Mutational analysis of a nanobody designed against a Sarcina DUF4176 protein

The target is a DUF4176 domain-containing protein from unclassified Sarcina, with the sequence: MGNRMRFHGLLPIGSVVRIGDVKKRLLIIGRVQRKAGEEDLHDYCSVPFPEGYLDGDHLIFHDHSDITYICRVGYINDAEMDLQRRLEAFLQEKKG

The starting binder is a nanobody, numbered sequentially along its chain: QVQLVESGGGLVQAGGSLRLSCAASGFTFKLHGMRWYRQAPGKEREWVAAISSVLGETYYADSVKGRFTISRDNAKNTVYLQMNSLKPEDTAVYYCNVRKLSEDLTMSRYWGQGTQVTVSA

Structure prediction before any mutation:
Amino acid sequence: MGNRMRFHGLLPIGSVVRIGDVKKRLLIIGRVQRKAGEEDLHDYCSVPFPEGYLDGDHLIFHDHSDITYICRVGYINDAEMDLQRRLEAFLQEKKG
Amino acid sequence: QVQLVESGGGLVQAGGSLRLSCAASGFTFKLHGMRWYRQAPGKEREWVAAISSVLGETYYADSVKGRFTISRDNAKNTVYLQMNSLKPEDTAVYYCNVRKLSEDLTMSRYWGQGTQVTVSA
């Protein structure tokens, strides 16, 4: 299971994280996202916290392996767990 | 300036082993996940393995699972790829990679020059 091949337990949307050595916090707003004009799938699409969504040029696409600190885990319910299973199935199909 | 320098490539018989190294500088190595990619002639660059910054969790492409091992030495700012049971289809230029978020929130990819691995039948 390589990069993104073990996407069990992706953080839910609404999670707040830091990546790399940058102190600015990011809010996760999407999972399994492709930046426009790129072929690579990323685990997460985030926006600056607390500013939120500004425009498409301020979206940050990153992976779980980039996260250095989890400030807050977002809301989890049955609907989120169902989506996690669907995302896992989608990623497994893409890997073949 | 971010610098990544791969080494350890060469010619090896099928079934053999090689260990690649990637020396990193110009960023806080221990806080960044590191990745290996490879590119065979006429093919697109493909991801091979990754290791996370904090927990050191490792991830592999299906084609290399059980044969390749990624590791890191934060004291030496170096990431490694141990390649065992090599096959001719592993022949490629191998690249080290880091993705770094800047203070102005721009995510950039940085690549080394690559090291050639050739596996003969």
């Amino acid at each position: 299971m390589g990069n993104r091949m073990r996407f069990h337990g992706l953080l839910p949307i609404g999670s707040v994280v830091r990546i790399g050595d940058v102190k600015k916090r990011l809010l996760i707003i999407g999972r399994v996202q492709r930046k426009a004009g790129e072929e690579d799938l990323h685990d997460y699409c985030s926006v600056p916290f607390p500013e939120g969504y500004l425009d498409g040029d301020h979206l940050i696409f990153h992976d779980h392996s980039d996260i250095t600190y989890i400030c807050r885990v977002g809301y989890i319910n049955d609907a989120e767990m169902d989506l996690q299973r669907r995302l896992e199935a989608f990623l497994q199909e893409k890997k073949g | 300036q971010v610098q990544l320098v791969e080494s350890g490539g060469g010619l090896v018989q099928a079934g053999g082993s090689l260990r690649l190294s990637c020396a990193a500088s110009g960023f806080t190595f221990k806080l960044h996940g590191m990745r290996w990619y490879r590119q065979a002639p006429g093919k697109e660059r493909e991801w091979v393995a990754a290791i996370s910054s904090v927990l050191g969790e490792t991830y592999y492409a299906d084609s290399v699972k059980g044969r390749f091992t990624i590791s890191r030495d934060n004291a030496k700012n170096t990431v490694y790829l141990q390649m065992n049971s090599l096959k001719p289809e592993d022949t490629a230029v191998y690249y080290c990679n880091v993705r770094k978020l800047s203070e102005d929130l721009t995510m950039s990819r940085y690549w080394g020059q690559g090291t050639q691995v050739t596996v003969s039948a």

Every structure and effect described here is a prediction, and none rests on measurement.

The first variant changes Ser102 to Tyr in the binder's CDR3, and the prediction is essentially unchanged. Either side chain only grazes the target's Val22, so the aromatic ring appears to find little extra surface to cover. Nearby, the target's Asp21 gains a salt bridge with binder Lys100 and loses its contact with binder His32. The starting design remains the incumbent, the best design so far and the basis for the next variant.

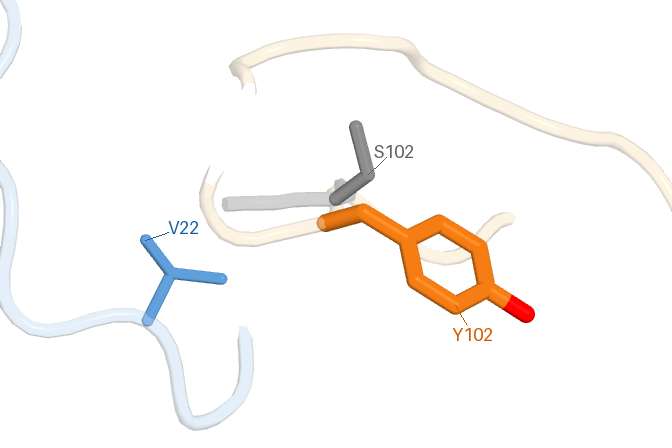
Ser102 to Tyr beside target Val22, with the old side chain in gray, the new one in orange and the target in blue. Here and below, any dashes link polar atoms that lie close in one sampled model; the discussion ignores those that don't recur across predictions.

Leu31 to Ala in CDR1, combined with Ser53 to Ala in CDR2, makes the modelled interaction stronger. Leu31 lies against the target's Asp21 and Thr68, whereas Ala31 rests on Gly20 and Asp21. Ser53 only brushes the target's Ser65, Ile67 and Thr68, while Ala53 forms a hydrogen bond with Ser65, backbone to backbone. Binder Met107 also reaches target His62, although binder His32 leaves Asp21. Smaller side chains may let the loops settle closer, but neither mutation can be credited alone. Both are carried forward in the new incumbent.

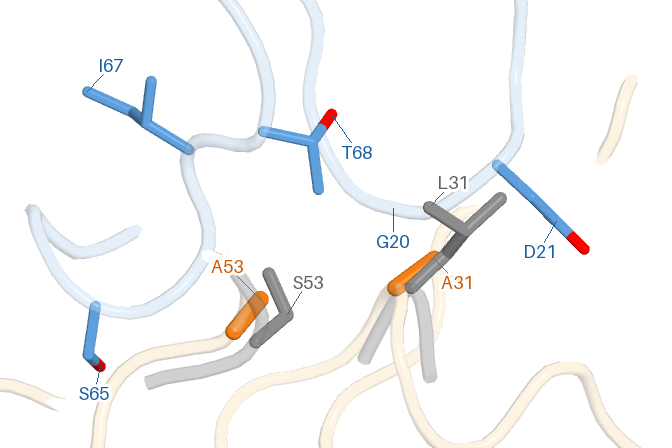
Leu31 to Ala and Ser53 to Ala, with target Gly20, Asp21, Ser65, Ile67 and Thr68.

Ser52 to Trp in CDR2 is computed to be strongly unfavorable. Both residues contact Ser65, in a helical stretch of the target, but with tryptophan the backbone hydrogen bond of binder Ala53 disappears, as does the contact between binder Met107 and target His62. Binder His32 returns to target Asp21. The bulky indole probably holds CDR2 too far from the helix.

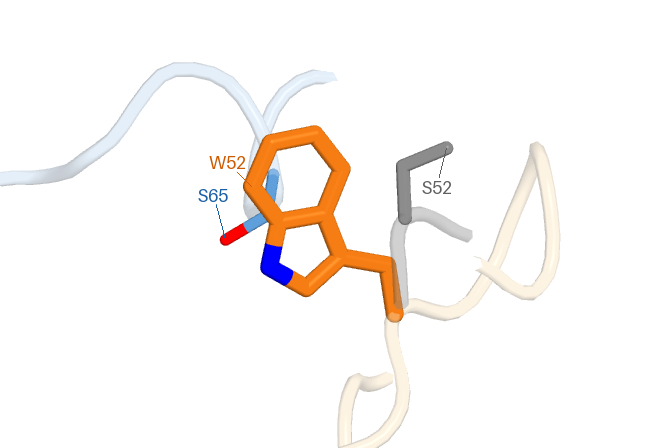
Ser52 to Trp beside target Ser65.

A variant pairing Arg35 to Pro in CDR1 with Ser52 to Thr comes out far behind in the prediction. In the incumbent, Arg35 forms salt bridges with the target's Asp63 and Asp66 and a hydrogen bond to its Ser65, which binder Ser52 also touches. The variant cannot be placed reliably on the target. Proline removes the charge and may distort the backbone, while threonine adds a branch, so either could contribute.

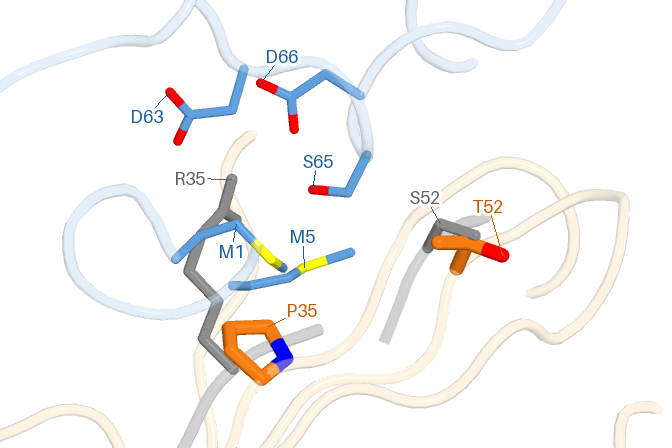
Arg35 to Pro and Ser52 to Thr, with target residues including Asp63, Ser65 and Asp66.

With Thr28 to Asn in CDR1, the predicted effect is neutral. Asparagine stays against the target's Asp21 but lacks the hydrogen bond that threonine makes to it, and binder Arg109 gains packing against target Asp40. That hydrogen bond seems dispensable, though the incumbent keeps its threonine.

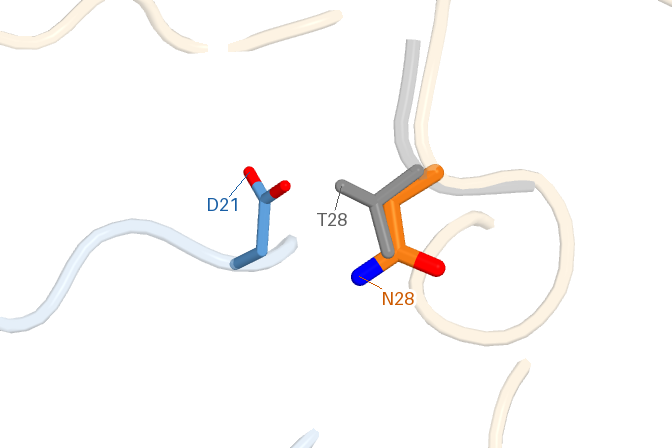
Thr28 to Asn next to target Asp21.

When Thr28 to Lys accompanies Leu101 to Phe in CDR3, the modelled interaction gets much weaker. Lys28 touches the target's Asp21 without a hydrogen bond or salt bridge. Leu101 sits on the target's hydrophobic Ile19 and Val22, whereas Phe101 keeps Ile19 and exchanges Val22 for His62 and Asp66. The binder shifts, its Ala31 and His32 leave target Gly20, and its Ala53 loses the backbone hydrogen bond. The ring may fit poorly, but this variant does not separate the two mutations.

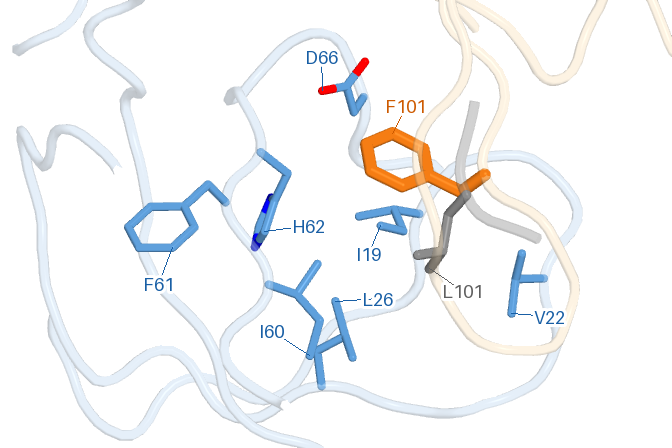
Leu101 to Phe among target residues including Ile19, Val22, His62 and Asp66.

Leu55 to Gly in CDR2 comes out ahead in the prediction. Neither residue makes a lasting contact with the target, so the contacts do not explain the gain. Glycine might ease a turn in the loop, since it allows backbone angles that are costly for leucine. This variant becomes the incumbent, carrying Ala31, Ala53 and Gly55.

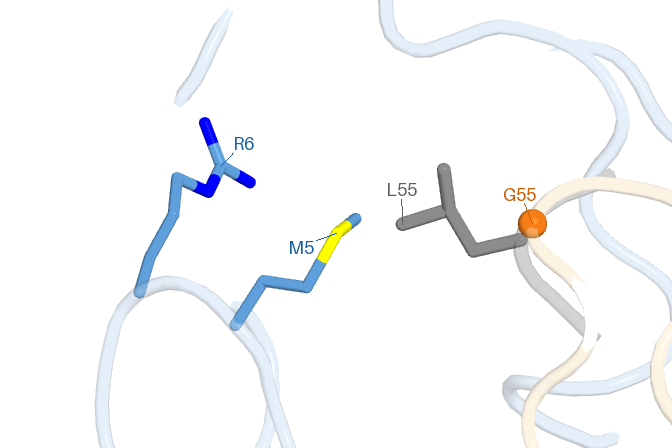
Leu55 to Gly, shown with target Met5 and Arg6.

Changing Tyr59 to Trp, also in CDR2, leaves the prediction about level. Tyrosine skims the target's His64 and Ser65, while the larger tryptophan lies against Arg6 and Ser65. Fuller contact here brings no clear benefit, and the mutation is not kept.

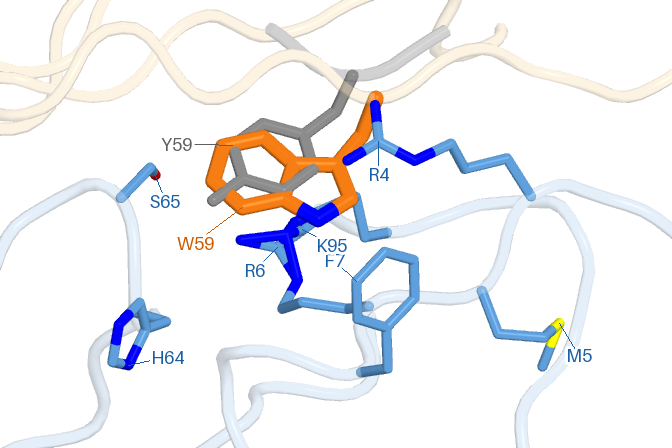
Tyr59 to Trp, with target residues including Arg6, His64 and Ser65.

The predicted effect of Ser52 to Leu is strongly negative. Leucine still touches the target's Ser65, and binder His32 regains target Asp21, but the hydrogen bonds from binder Ala53 to Ser65 and from binder Arg99 to target His42 are lost. Both an aliphatic and an aromatic replacement thus cost the neighboring backbone bond, which suggests that position 52 has room only for a small residue.

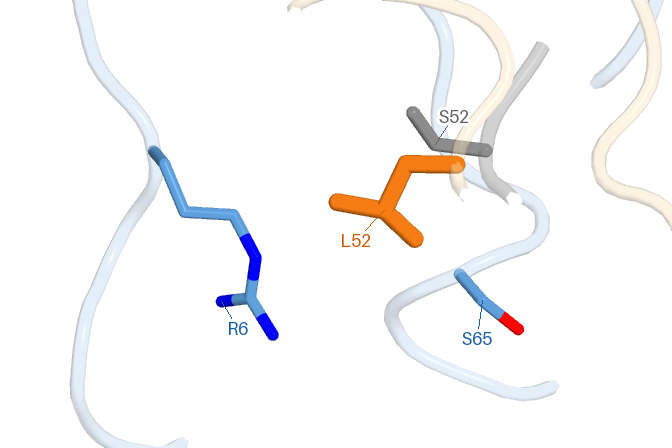
Ser52 to Leu, with target Arg6 and Ser65.

Arg99 to Lys in CDR3 is computed to be roughly neutral. Lysine preserves the hydrogen bond to the target's His42 and moves the salt bridge from Asp66 to Asp63. The neighboring carboxylates appear to accommodate either basic side chain, and Arg99 stays in the incumbent.

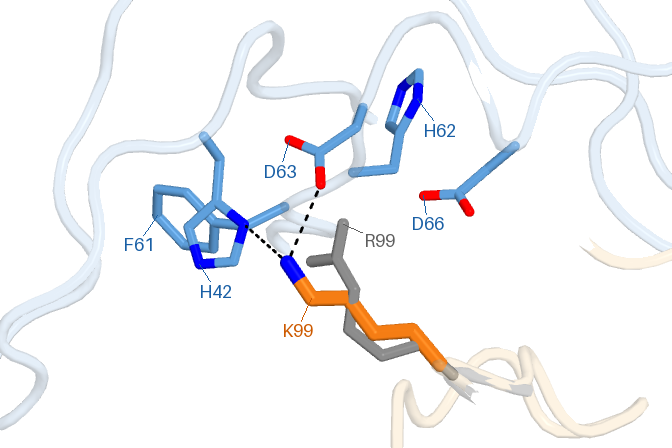
Arg99 to Lys, with target residues including His42, Asp63 and Asp66.

Together, Met107 to Arg and Arg109 to Glu in CDR3 weaken the modelled interaction greatly. Met107 lies on the target's Ile19 and His62, while Arg107 instead meets Ile60 and hydrogen bonds to the backbone of Phe61. Arg109 forms salt bridges with the target's Glu38 and Asp40, whereas Glu109 has no stable partner. Reversing the charge beside an acidic loop is a plausible cause, but so is placing a charge on a largely hydrophobic surface.

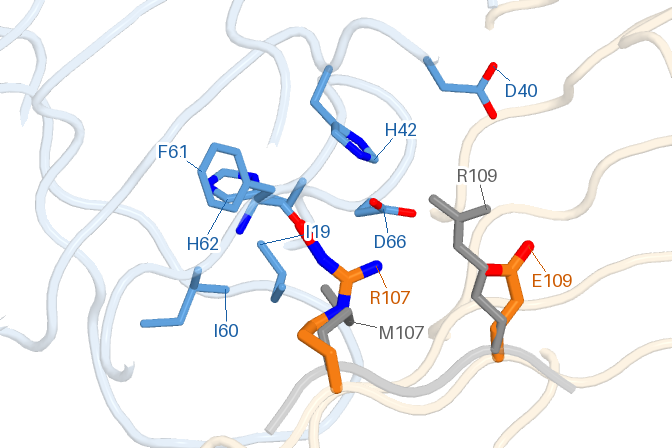
Met107 to Arg and Arg109 to Glu, with target residues including Ile19, Asp40, Ile60, Phe61 and His62.

Arg99 to Lys, now joined by Leu101 to Ala, falls behind the incumbent in the prediction. Lys99 again engages the target's His42 and Asp63, while Ala101 retains target Ile19 but no longer reaches Val22. Binder Leu105 picks up target Leu26, and binder Met107 moves from target His62 to Ile60. Because the lysine alone is neutral, the loss probably comes from alanine covering less of the hydrophobic patch.

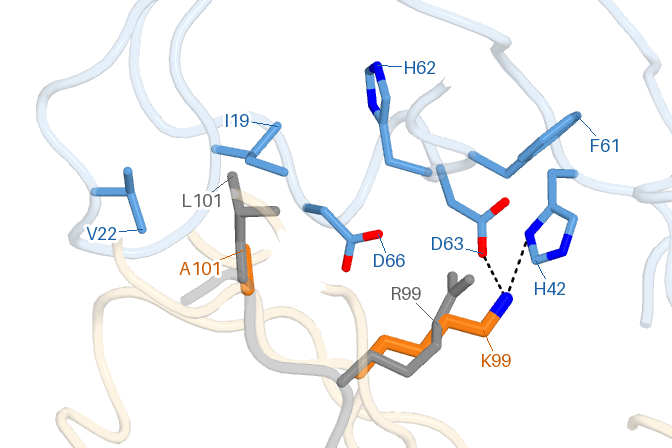
Arg99 to Lys and Leu101 to Ala, with target residues including Ile19, Val22, His42 and Asp63.

For His32 to Arg in CDR1, the computed effect is highly unfavorable. Histidine rests on the target's Gly20, whereas arginine forms a salt bridge with Asp21. Meanwhile binder Thr28 loses its packing against Asp21, and binder Met107 parts from target His62. The new charge pair apparently cannot make up for the close fit that the longer side chain disturbs.

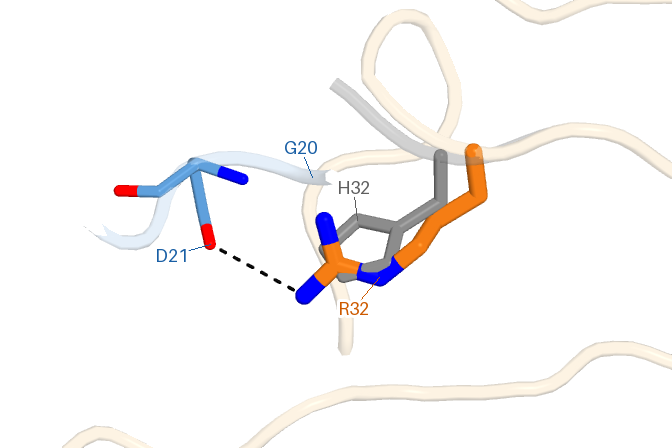
His32 to Arg beside target Gly20 and Asp21.

Ser102 to Glu makes no appreciable difference to the prediction and is not retained. Like serine and tyrosine, glutamate has only glancing contact with the target's Val22, while binder Met107 trades target His62 for Ile60. Such tolerance of both size and charge suggests a position at the edge of the interface.

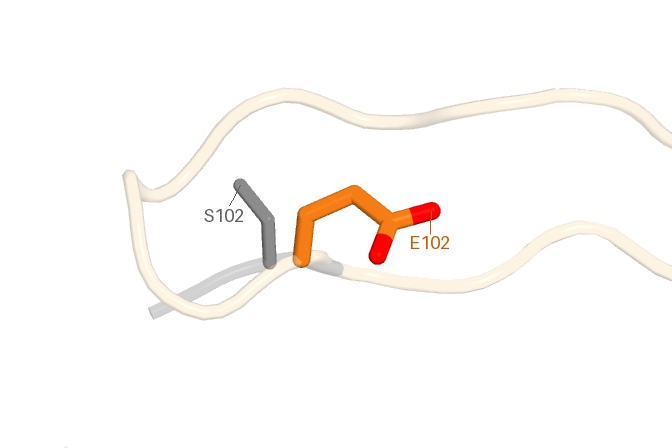
Ser102 to Glu, with no target residue near enough to be drawn.

On its own, Leu101 to Phe makes the modelled interaction far weaker. The ring again gives up the target's Val22, now touching Ile19, Ile60, His62 and Asp66. Binder Leu105 gains target Leu26, but binder His32 and Met107 lose target Gly20 and His62, respectively. Phenylalanine could therefore account for the earlier loss alongside Lys28. Taken with the alanine variant, this suggests that the patch suits the size and branched shape of leucine.

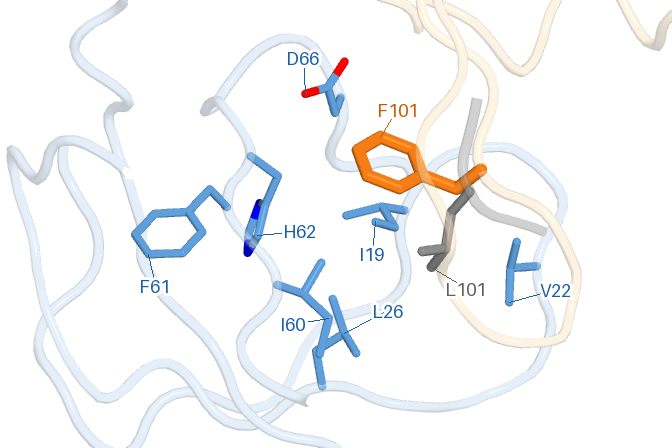
Leu101 to Phe, with target residues including Ile19, Val22, Ile60, His62 and Asp66.

Ala31 to Asp in CDR1 with Ile51 to Pro in CDR2 has a large negative predicted effect. Asp31 keeps the target's Gly20 but exchanges Asp21 for Thr68, and Pro51 presses on target Ser65, which isoleucine only grazes. The binder shifts, so that its Arg35 leaves target Ser65 and Asp66 for Asp40 and its Thr28 loses packing against Asp21. New hydrogen bonds link binder Gly33 and Tyr37 to target Asp66 and Asp40, respectively. Repulsion from Asp21 and backbone strain from proline are both plausible and cannot be told apart here.

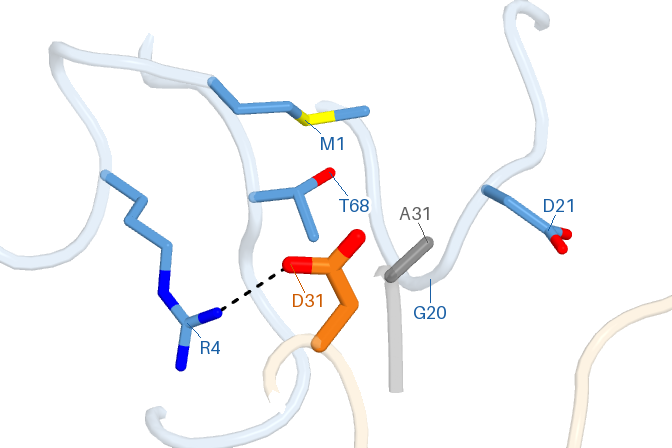
Ala31 to Asp, with target residues including Gly20, Asp21 and Thr68.

Arg99 to His comes out about even with the incumbent in the prediction, and arginine is kept. In place of the hydrogen bond to target His42 and the salt bridge with Asp66, histidine makes only faint contact with these residues and Asp63. Binder Arg35 also loses its hydrogen bond to target Ser65, and binder Glu44 approaches the like-charged target Glu39. The contacts do not explain why this costs so little.

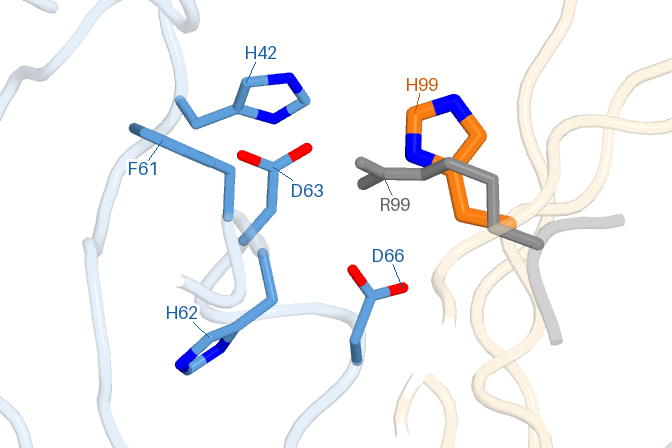
Arg99 to His, with target residues including His42, Asp63 and Asp66.

Gly33 to Ala in CDR1 is computed to be favorable. Glycine scarcely reaches the target's Ser65, whereas alanine sits against it, with no other change in contacts. The added methyl group probably fills a small gap and may also steady the backbone. The mutation joins the incumbent.

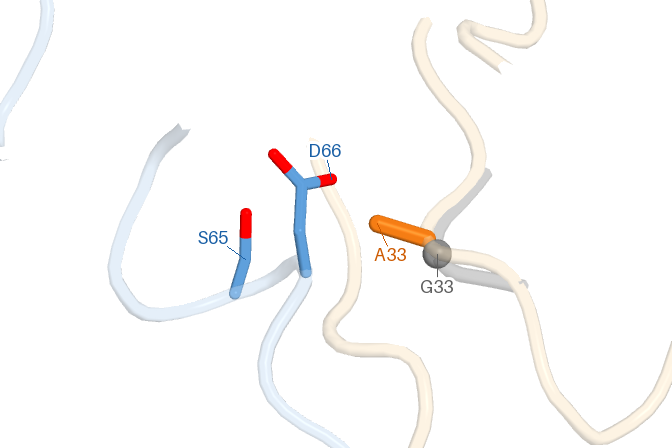
Gly33 to Ala beside target Ser65 and Asp66.

The best design overall combines Leu31 to Ala, Gly33 to Ala, Ser53 to Ala and Leu55 to Gly. It comes out far ahead of the starting design in the prediction, with a confidently modelled interface, and has the sequence: QVQLVESGGGLVQAGGSLRLSCAASGFTFKAHAMRWYRQAPGKEREWVAAISAVGGETYYADSVKGRFTISRDNAKNTVYLQMNSLKPEDTAVYYCNVRKLSEDLTMSRYWGQGTQVTVSA

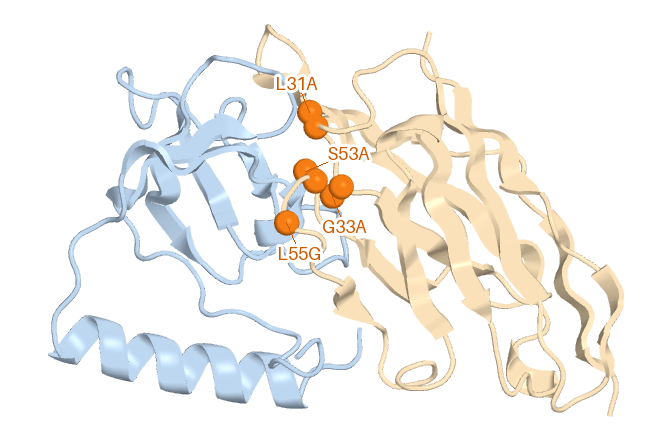
The final complex, with the target in pale blue, the binder in pale orange and the side chains that differ from the start as orange spheres.

Against this target, the predictions favor a close approach by CDR1 and CDR2 through small side chains. Around the target's Ser65, that means alanine at binder position 33, serine at 52 and a backbone hydrogen bond from 53. At the target's Gly20 and Asp21, it means alanine at binder position 31 beside histidine at 32, although the alanines at 31 and 53 are supported only as a pair. Glycine is favored at 55 without any steady contact.

The favored designs also cover the target's Ile19, Val22, Pro48 and Ile60 with the hydrophobic CDR3 residues Leu101, Leu105 and Met107. They match its acidic residues with positive charge, binder Arg35 pairing with Asp63 and Asp66 and binder Arg109 with Glu38 and Asp40, though neither arginine is tested alone. Binder positions 59, 99 and 102 tolerate the replacements tried, as 28 tolerates asparagine. The predictions argue against bulk at 52, arginine at 32, and phenylalanine or probably alanine at 101. On the weaker evidence of paired mutations, they also discourage proline at 35 or 51, acidic residues at 31 or 109, and arginine at 107.